Client: The target is an HVA1 family protein from Hyphomonas: MSIPKGARVEWYAAGAWRRGKVIAVYTHDIKEVRGGKHTLRIATDACPAYLIEMGDGITLIKSHSELTRY

The starting design is an 82-residue minibinder: QNVHLELELDVSDEQFEIVVRFLRALFPEVIRLIGEGNREEIRRRVEKVFSEIFREVGLTDPEDYQALQDRKEELLAQALSQ

Modelled complex:
């Protein structure tokens, strides 16, 4: 089931575990243009994507399968 | 289901919409097939859809080509490890 807004999550990236708080949940695809390139992240009810805020205020998006609650 | 897909391509809007259409159609099928435990069909369907993407999009940038191949292999690894 989806991780709720406000939940604490961690993921492994760049050789370290990172932590943050879920601030939005997406169950539809996310398309963006960044630096002139198209990006796609597939999100469904079965595997949502999440907007996560880190302790320094930086945000990023991760998929359900990349995250662990703590 | 422990699968995800994230892709970044340096292509035209039109080319990207083609990729998006194929992948949107593929992902629910992969989820279903994982639930059915049908590993042979997972491989067959993913390979077929990515082959169709390559044929329809006409990628010219080797980095885009490699990115799409890498995402296919990552998806297969995730799906078949279920």
């Amino acid at each position: 089931m989806s991780i709720p807004k406000g939940a604490r999550v961690e993921w492994y990236a760049a050789g370290a575990w990172r932590r943050g708080k879920v601030i939005a949940v997406y169950t539809h695809d996310i398309k963006e243009v960044r630096g002139g390139k198209h990006t796609l992240r597939i999100a469904t009810d079965a595997c949502p994507a999440y907007l996560i805020e880190m302790g320094d205020g930086i945000t990023l998006i991760k998929s359900h399968s990349e995250l662990t609650r703590y | 289901q422990n699968v995800h897909l994230e892709l970044e391509l340096d292509v035209s809007d039109e080319q990207f919409e083609i990729v998006v259409r194929f992948l949107r159609a593929l992902f629910p099928e992969v989820i279903r097939l994982i639930g059915e435990g049908n590993r042979e069909e997972i491989r067959r369907r993913v390979e077929k859809v990515f082959s169709e993407i390559f044929r329809e999009v006409g990628l010219t940038d080797p980095e885009d080509y490699q990115a799409l191949q890498d995402r296919k292999e990552e998806l297969l690894a995730q799906a078949l490890s279920q």

Where do they meet?

Consultant: The binder's first strand pairs with the target's backbone from His38 to Ile42. Its first helix covers the target's Leu40 and reaches Asp29 and Lys31, while its N-terminal loop lies by the target's Ser65. All structures and binding outcomes here come from computation, not experiment.

Client: What happens with the binder's glutamate 6 to glutamine?

Consultant: The substitution is predicted to be neutral. Glutamine still rests against the target's Arg41 but gives up the salt bridge, so that charge pairing seems dispensable.

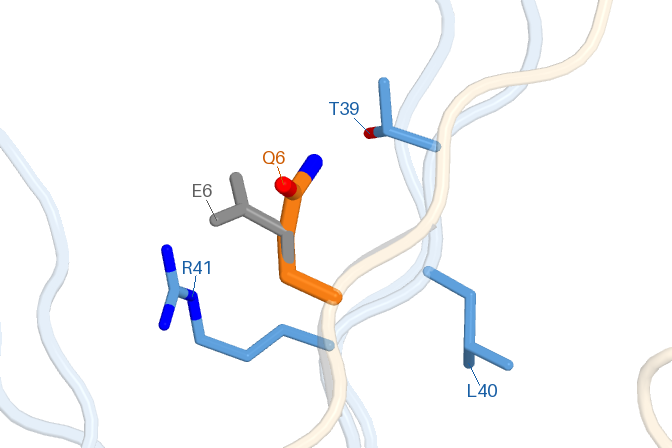
Glutamate 6 to glutamine near the target's Arg41, with the old side chain gray, the new one orange and target residues blue. Each close-up shows one of several predicted models, with close polar atoms joined by dashes; the text counts only contacts that most of the models share.

Client: And asparagine 2 to serine?

Consultant: This candidate ranks about the same. Either residue only grazes the target's Ser65, so little changes.

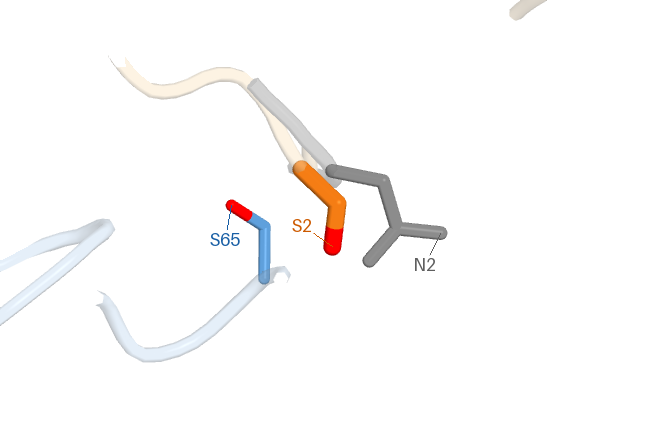
Asparagine 2 to serine beside the target's Ser65.

Client: What about valine 3 to histidine?

Consultant: It ranks worse. Val3, in the binder's opening loop, makes a backbone hydrogen bond to the target's Ser65. Histidine could offer the same, but the complex cannot be modelled reliably, leaving the cause unclear.

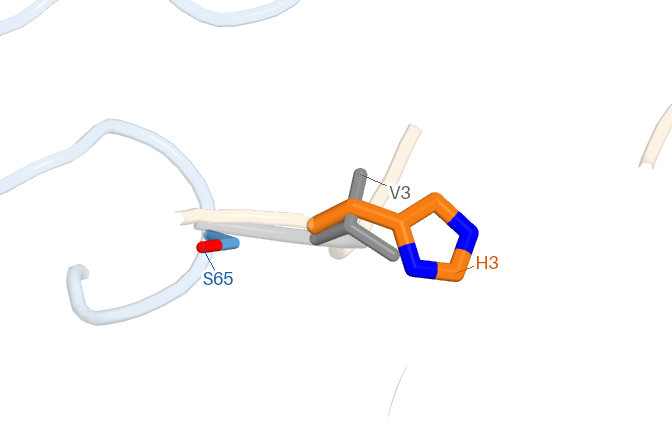
Valine 3 to histidine beside the target's Ser65.

Client: Suppose we combine valine 3 to leucine, glutamate 6 to serine, glutamate 8 to aspartate and valine 20 to phenylalanine.

Consultant: Predicted affinity decreases sharply, and no dependable binding arrangement emerges. The shorter strand residues may lose reach toward the target's Arg41 and Lys37, or phenylalanine may crowd its Lys31 and Leu40. The effects cannot be separated.

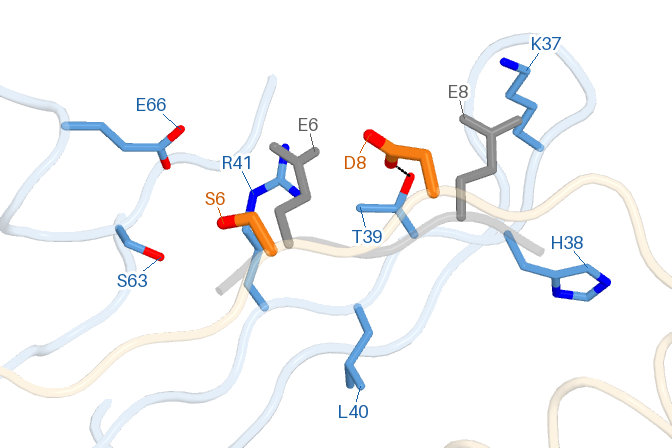
Glutamate 8 to aspartate and glutamate 6 to serine, with target residues including Lys37, Thr39 and Arg41.

Client: How does leucine 9 to alanine fare?

Consultant: It underperforms in silico, with an uncertain placement. The binder's Leu9 pairs with the target's His38 through backbone atoms, which alanine also has, so the larger side chain may help hold the strand in position.

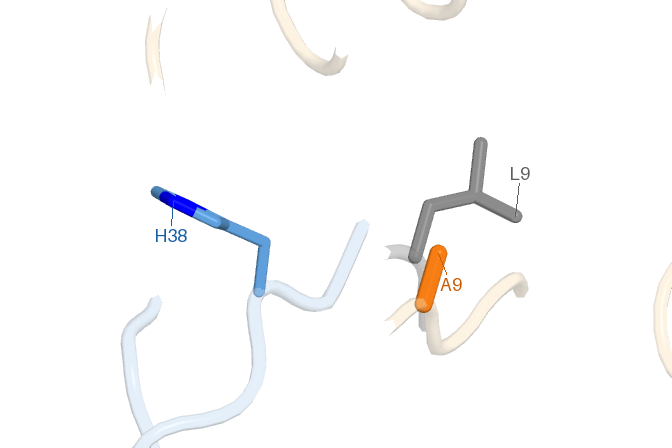
Leucine 9 to alanine near the target's His38.

Client: Take valine 3 to histidine, aspartate 13 to glutamine, phenylalanine 16 to leucine and valine 20 to tryptophan together.

Consultant: The candidate is inferior by the score and has no trustworthy model. It alters helix residues facing the target's His38 and Leu40, but His3 already ranks worse alone, so the helix need not be responsible.

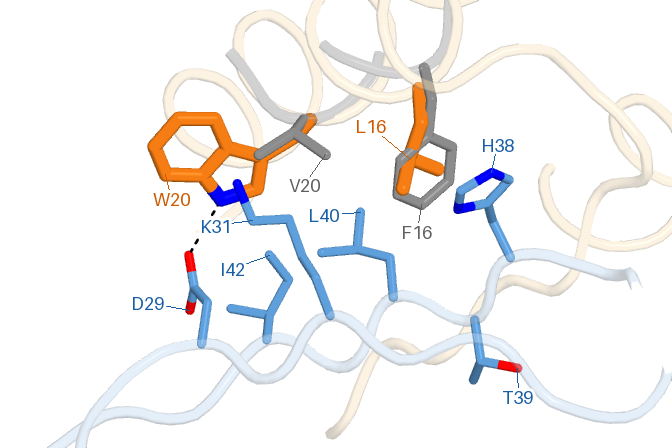
Phenylalanine 16 to leucine and valine 20 to tryptophan, with target residues including Lys31, His38 and Leu40.

Client: What about phenylalanine 16 to threonine alone?

Consultant: That is predicted to be strongly deleterious. The ring extends from the binder's helix across the target's His38, Thr39 and Leu40. Small, polar threonine probably cannot cover this patch, though its own placement is unresolved.

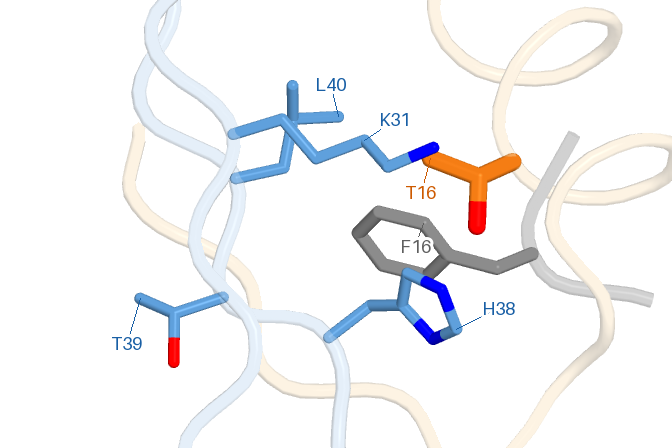
Phenylalanine 16 to threonine by the target's His38, Thr39 and Leu40.

Client: And phenylalanine 27 to tyrosine?

Consultant: It ranks better and becomes the best design so far. This helix residue keeps its contact with the target's Ile42 and now reaches Thr44, a polar neighbor that may suit the hydroxyl. The binder's Glu8 also gains salt bridges to the target's Arg34 and Lys37, while the Glu6 salt bridge, the Val3 hydrogen bond and Val20's contact with the target's Leu40 drop out. The benefit may therefore involve a broader adjustment.

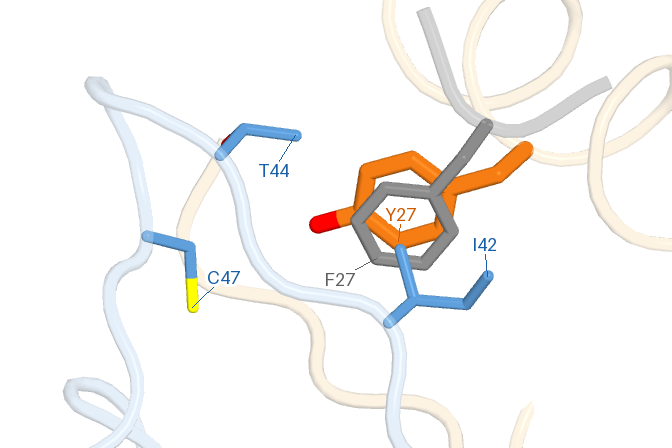
Phenylalanine 27 to tyrosine near the target's Ile42, Thr44 and Cys47.

Client: From there, what does tyrosine 27 to leucine do?

Consultant: Predicted affinity decreases greatly. Leucine touches the target's Ile42 but misses Thr44, and the binder's Glu8 loses its salt bridges. Phenylalanine also misses Thr44, so the size of the drop suggests that the aromatic ring itself matters.

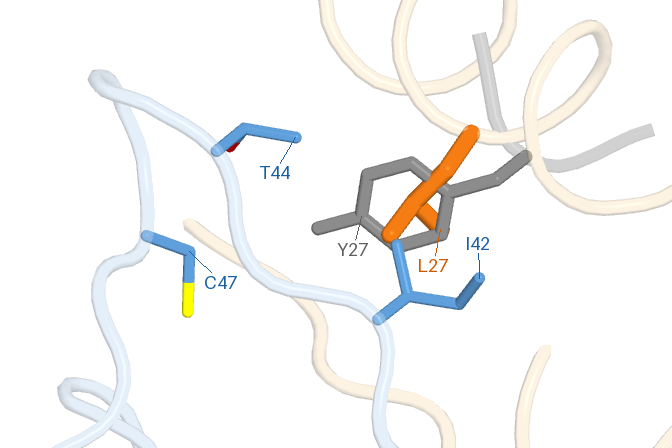
Tyrosine 27 to leucine near the target's Ile42, Thr44 and Cys47.

Client: Consider valine 3 to serine, leucine 7 to phenylalanine, aspartate 13 to glycine and phenylalanine 16 to isoleucine.

Consultant: Together they rank far worse, without a credible docking arrangement. Glycine removes the side chain that hydrogen-bonds to the target's His38, and isoleucine removes the neighboring ring. Either could hurt, as could the other substitutions.

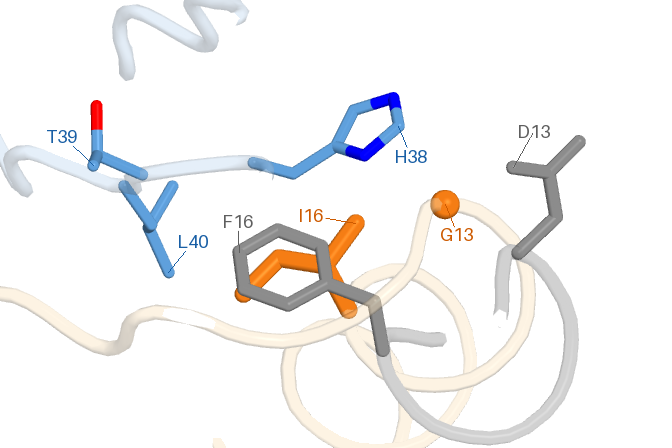
Phenylalanine 16 to isoleucine and aspartate 13 to glycine by the target's His38, Thr39 and Leu40.

Client: What about arginine 24 to lysine?

Consultant: Predicted affinity is essentially unchanged. Lysine keeps the salt bridge from the binder's helix to the target's Asp29, so either positive side chain appears to serve.

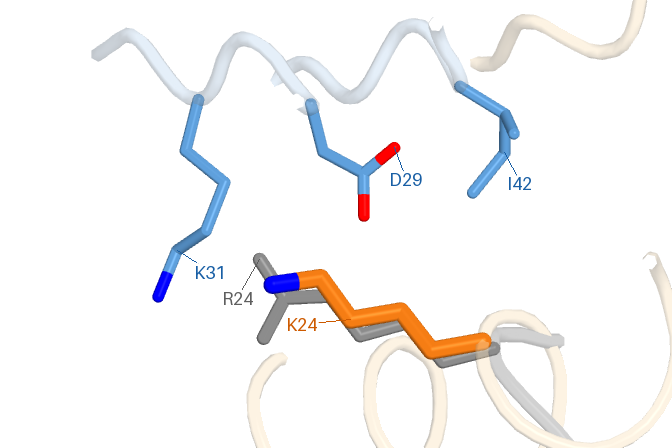
Arginine 24 to lysine near the target's Asp29 and Lys31.

Client: And valine 3 to proline?

Consultant: It outperforms the best design so far in silico and is carried forward alongside Tyr27. Like valine, proline only brushes the target's Cys47 and Ser65. However, the binder's Gln1 now meets the target's Ser65, and its Asn2 settles against the target's Ala46, hydrogen-bonding to that backbone. Proline's rigidity may position the loop for its neighbors.

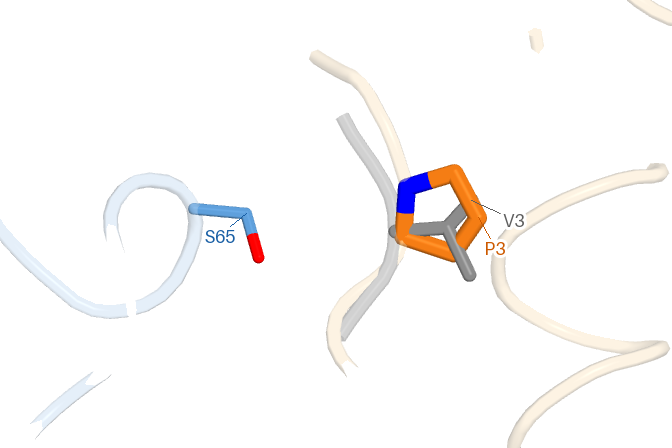
Valine 3 to proline beside the target's Ser65.

Client: How does asparagine 2 to histidine compare?

Consultant: It is about level by the score and is not kept. Histidine stays against the target's Ala46 but loses asparagine's hydrogen bonds to Ala46 and Ser65. The binder's Tyr27 also parts from the target's Thr44, so these contacts seem replaceable.

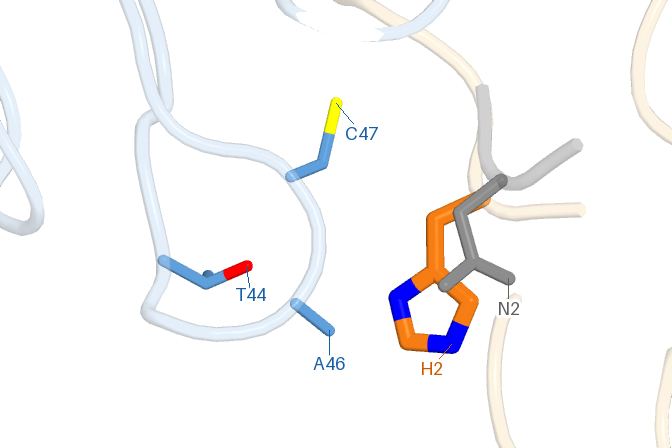
Asparagine 2 to histidine near the target's Thr44, Ala46 and Cys47.

Client: What of phenylalanine 16 to methionine?

Consultant: The candidate ranks far worse. Methionine reaches the target's His38 and Leu40 but not Thr39, and contacts shift elsewhere, including the loss of Glu8's salt bridge to the target's Lys37. A flexible hydrophobic chain seems a poor stand-in for a broad, flat ring.

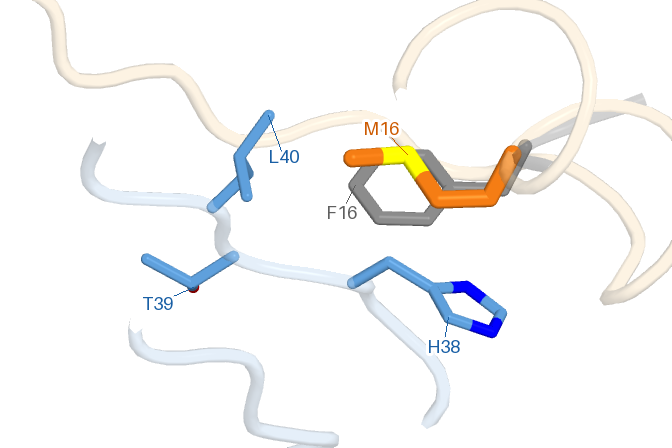
Phenylalanine 16 to methionine by the target's His38, Thr39 and Leu40.

Client: And glutamate 8 to tyrosine?

Consultant: This substitution is predicted to be deleterious. Tyrosine still touches the target's Thr39 but loses both the contact and the salt bridge with Lys37. With the target's Arg34 also nearby, this strand position probably prefers a negative charge.

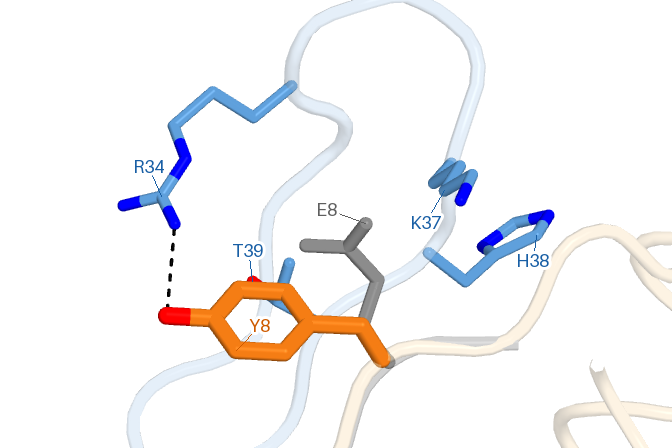
Glutamate 8 to tyrosine near the target's Arg34, Lys37 and Thr39.

Client: Suppose we combine glutamine 1 to methionine, leucine 5 to glycine, glutamate 6 to lysine and leucine 23 to phenylalanine.

Consultant: That is far inferior by the score, and the binder's position is uncertain. Glycine removes the side chain lying against the target's Ile42, lysine puts a like charge beside its Arg41, and phenylalanine adds bulk by its Leu40. None of these possible causes is isolated.

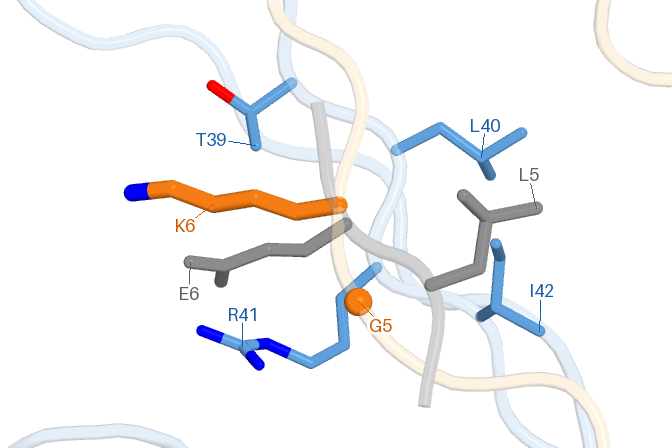
Leucine 5 to glycine and glutamate 6 to lysine along the target's Thr39 to Ile42.

Client: What about leucine 9 to lysine, valine 11 to alanine, aspartate 13 to proline and phenylalanine 16 to tyrosine?

Consultant: The combination underperforms badly in silico and yields no reliable complex. Every changed residue sits near the target's His38, and proline cannot reproduce aspartate's hydrogen bond to it. Tyr16 cannot be judged separately.

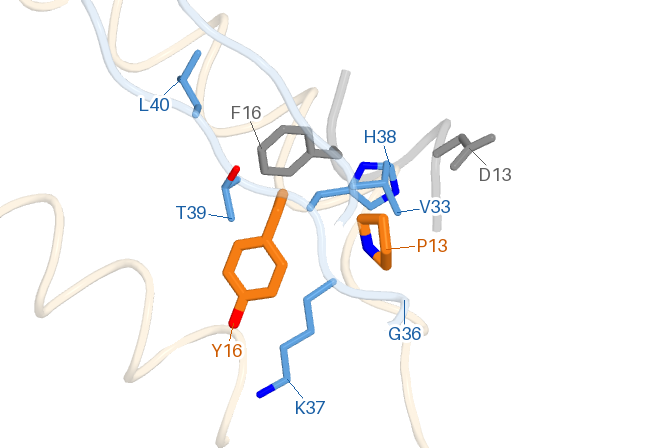
Phenylalanine 16 to tyrosine and aspartate 13 to proline, laid onto the earlier design's pose near the target's His38, Thr39 and Leu40.

Client: And asparagine 2 to histidine, glutamate 6 to threonine, leucine 7 to valine and phenylalanine 54 to isoleucine?

Consultant: Predicted affinity increases, and all are kept. The binder's Thr6 trades the salt bridge with the target's Arg41 for a hydrogen bond to the Leu40 backbone, while still touching Arg41. Val7 preserves the strand pairing, and both β-branched residues may favor a strand shape. His2, neutral alone, rests by the target's Ala46, and Ile54, in the binder's second helix, makes no persistent target contact. The gain comes despite lost contacts, including Glu8's salt bridge to the target's Lys37, and no single substitution can take the credit.

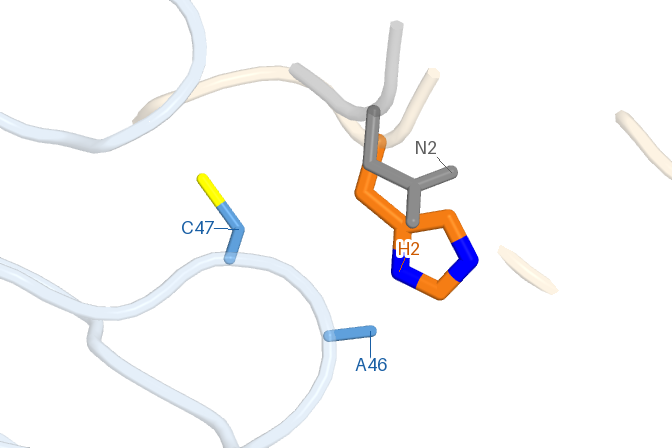
Asparagine 2 to histidine near the target's Ala46 and Cys47.

Client: Which design is best overall?

Consultant: That candidate, which carries His2, Pro3, Thr6, Val7, Tyr27 and Ile54. It ranks far better than the start, and its interface is predicted with confidence.

Its sequence is: QHPHLTVELDVSDEQFEIVVRFLRALYPEVIRLIGEGNREEIRRRVEKVFSEIIREVGLTDPEDYQALQDRKEELLAQALSQ

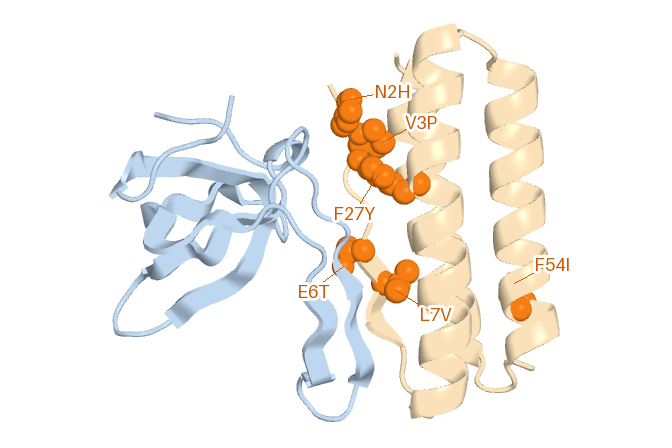
The whole final complex, with the target pale blue, the binder pale orange and side chains that differ from the start as orange spheres.

Client: So what does this target want from a binder?

Consultant: The predictions favor backbone pairing between binder positions 5, 7 and 9 and the target's Ile42, Leu40 and His38, with leucine retained at 9. They favor phenylalanine at 16 over the target's His38 to Leu40, tyrosine at 27 against its Ile42, and proline at 3 in the opening loop. Glutamate at 8 suits the target's Arg34 and Lys37, and either arginine or lysine at 24 suits its Asp29. Position 6 needs no negative charge, and position 2 tolerates several polar residues.

They argue against histidine at 3, alanine at 9, tyrosine at 8 and, most strongly, replacing the aromatic ring at 16 or 27 with a nonaromatic side chain.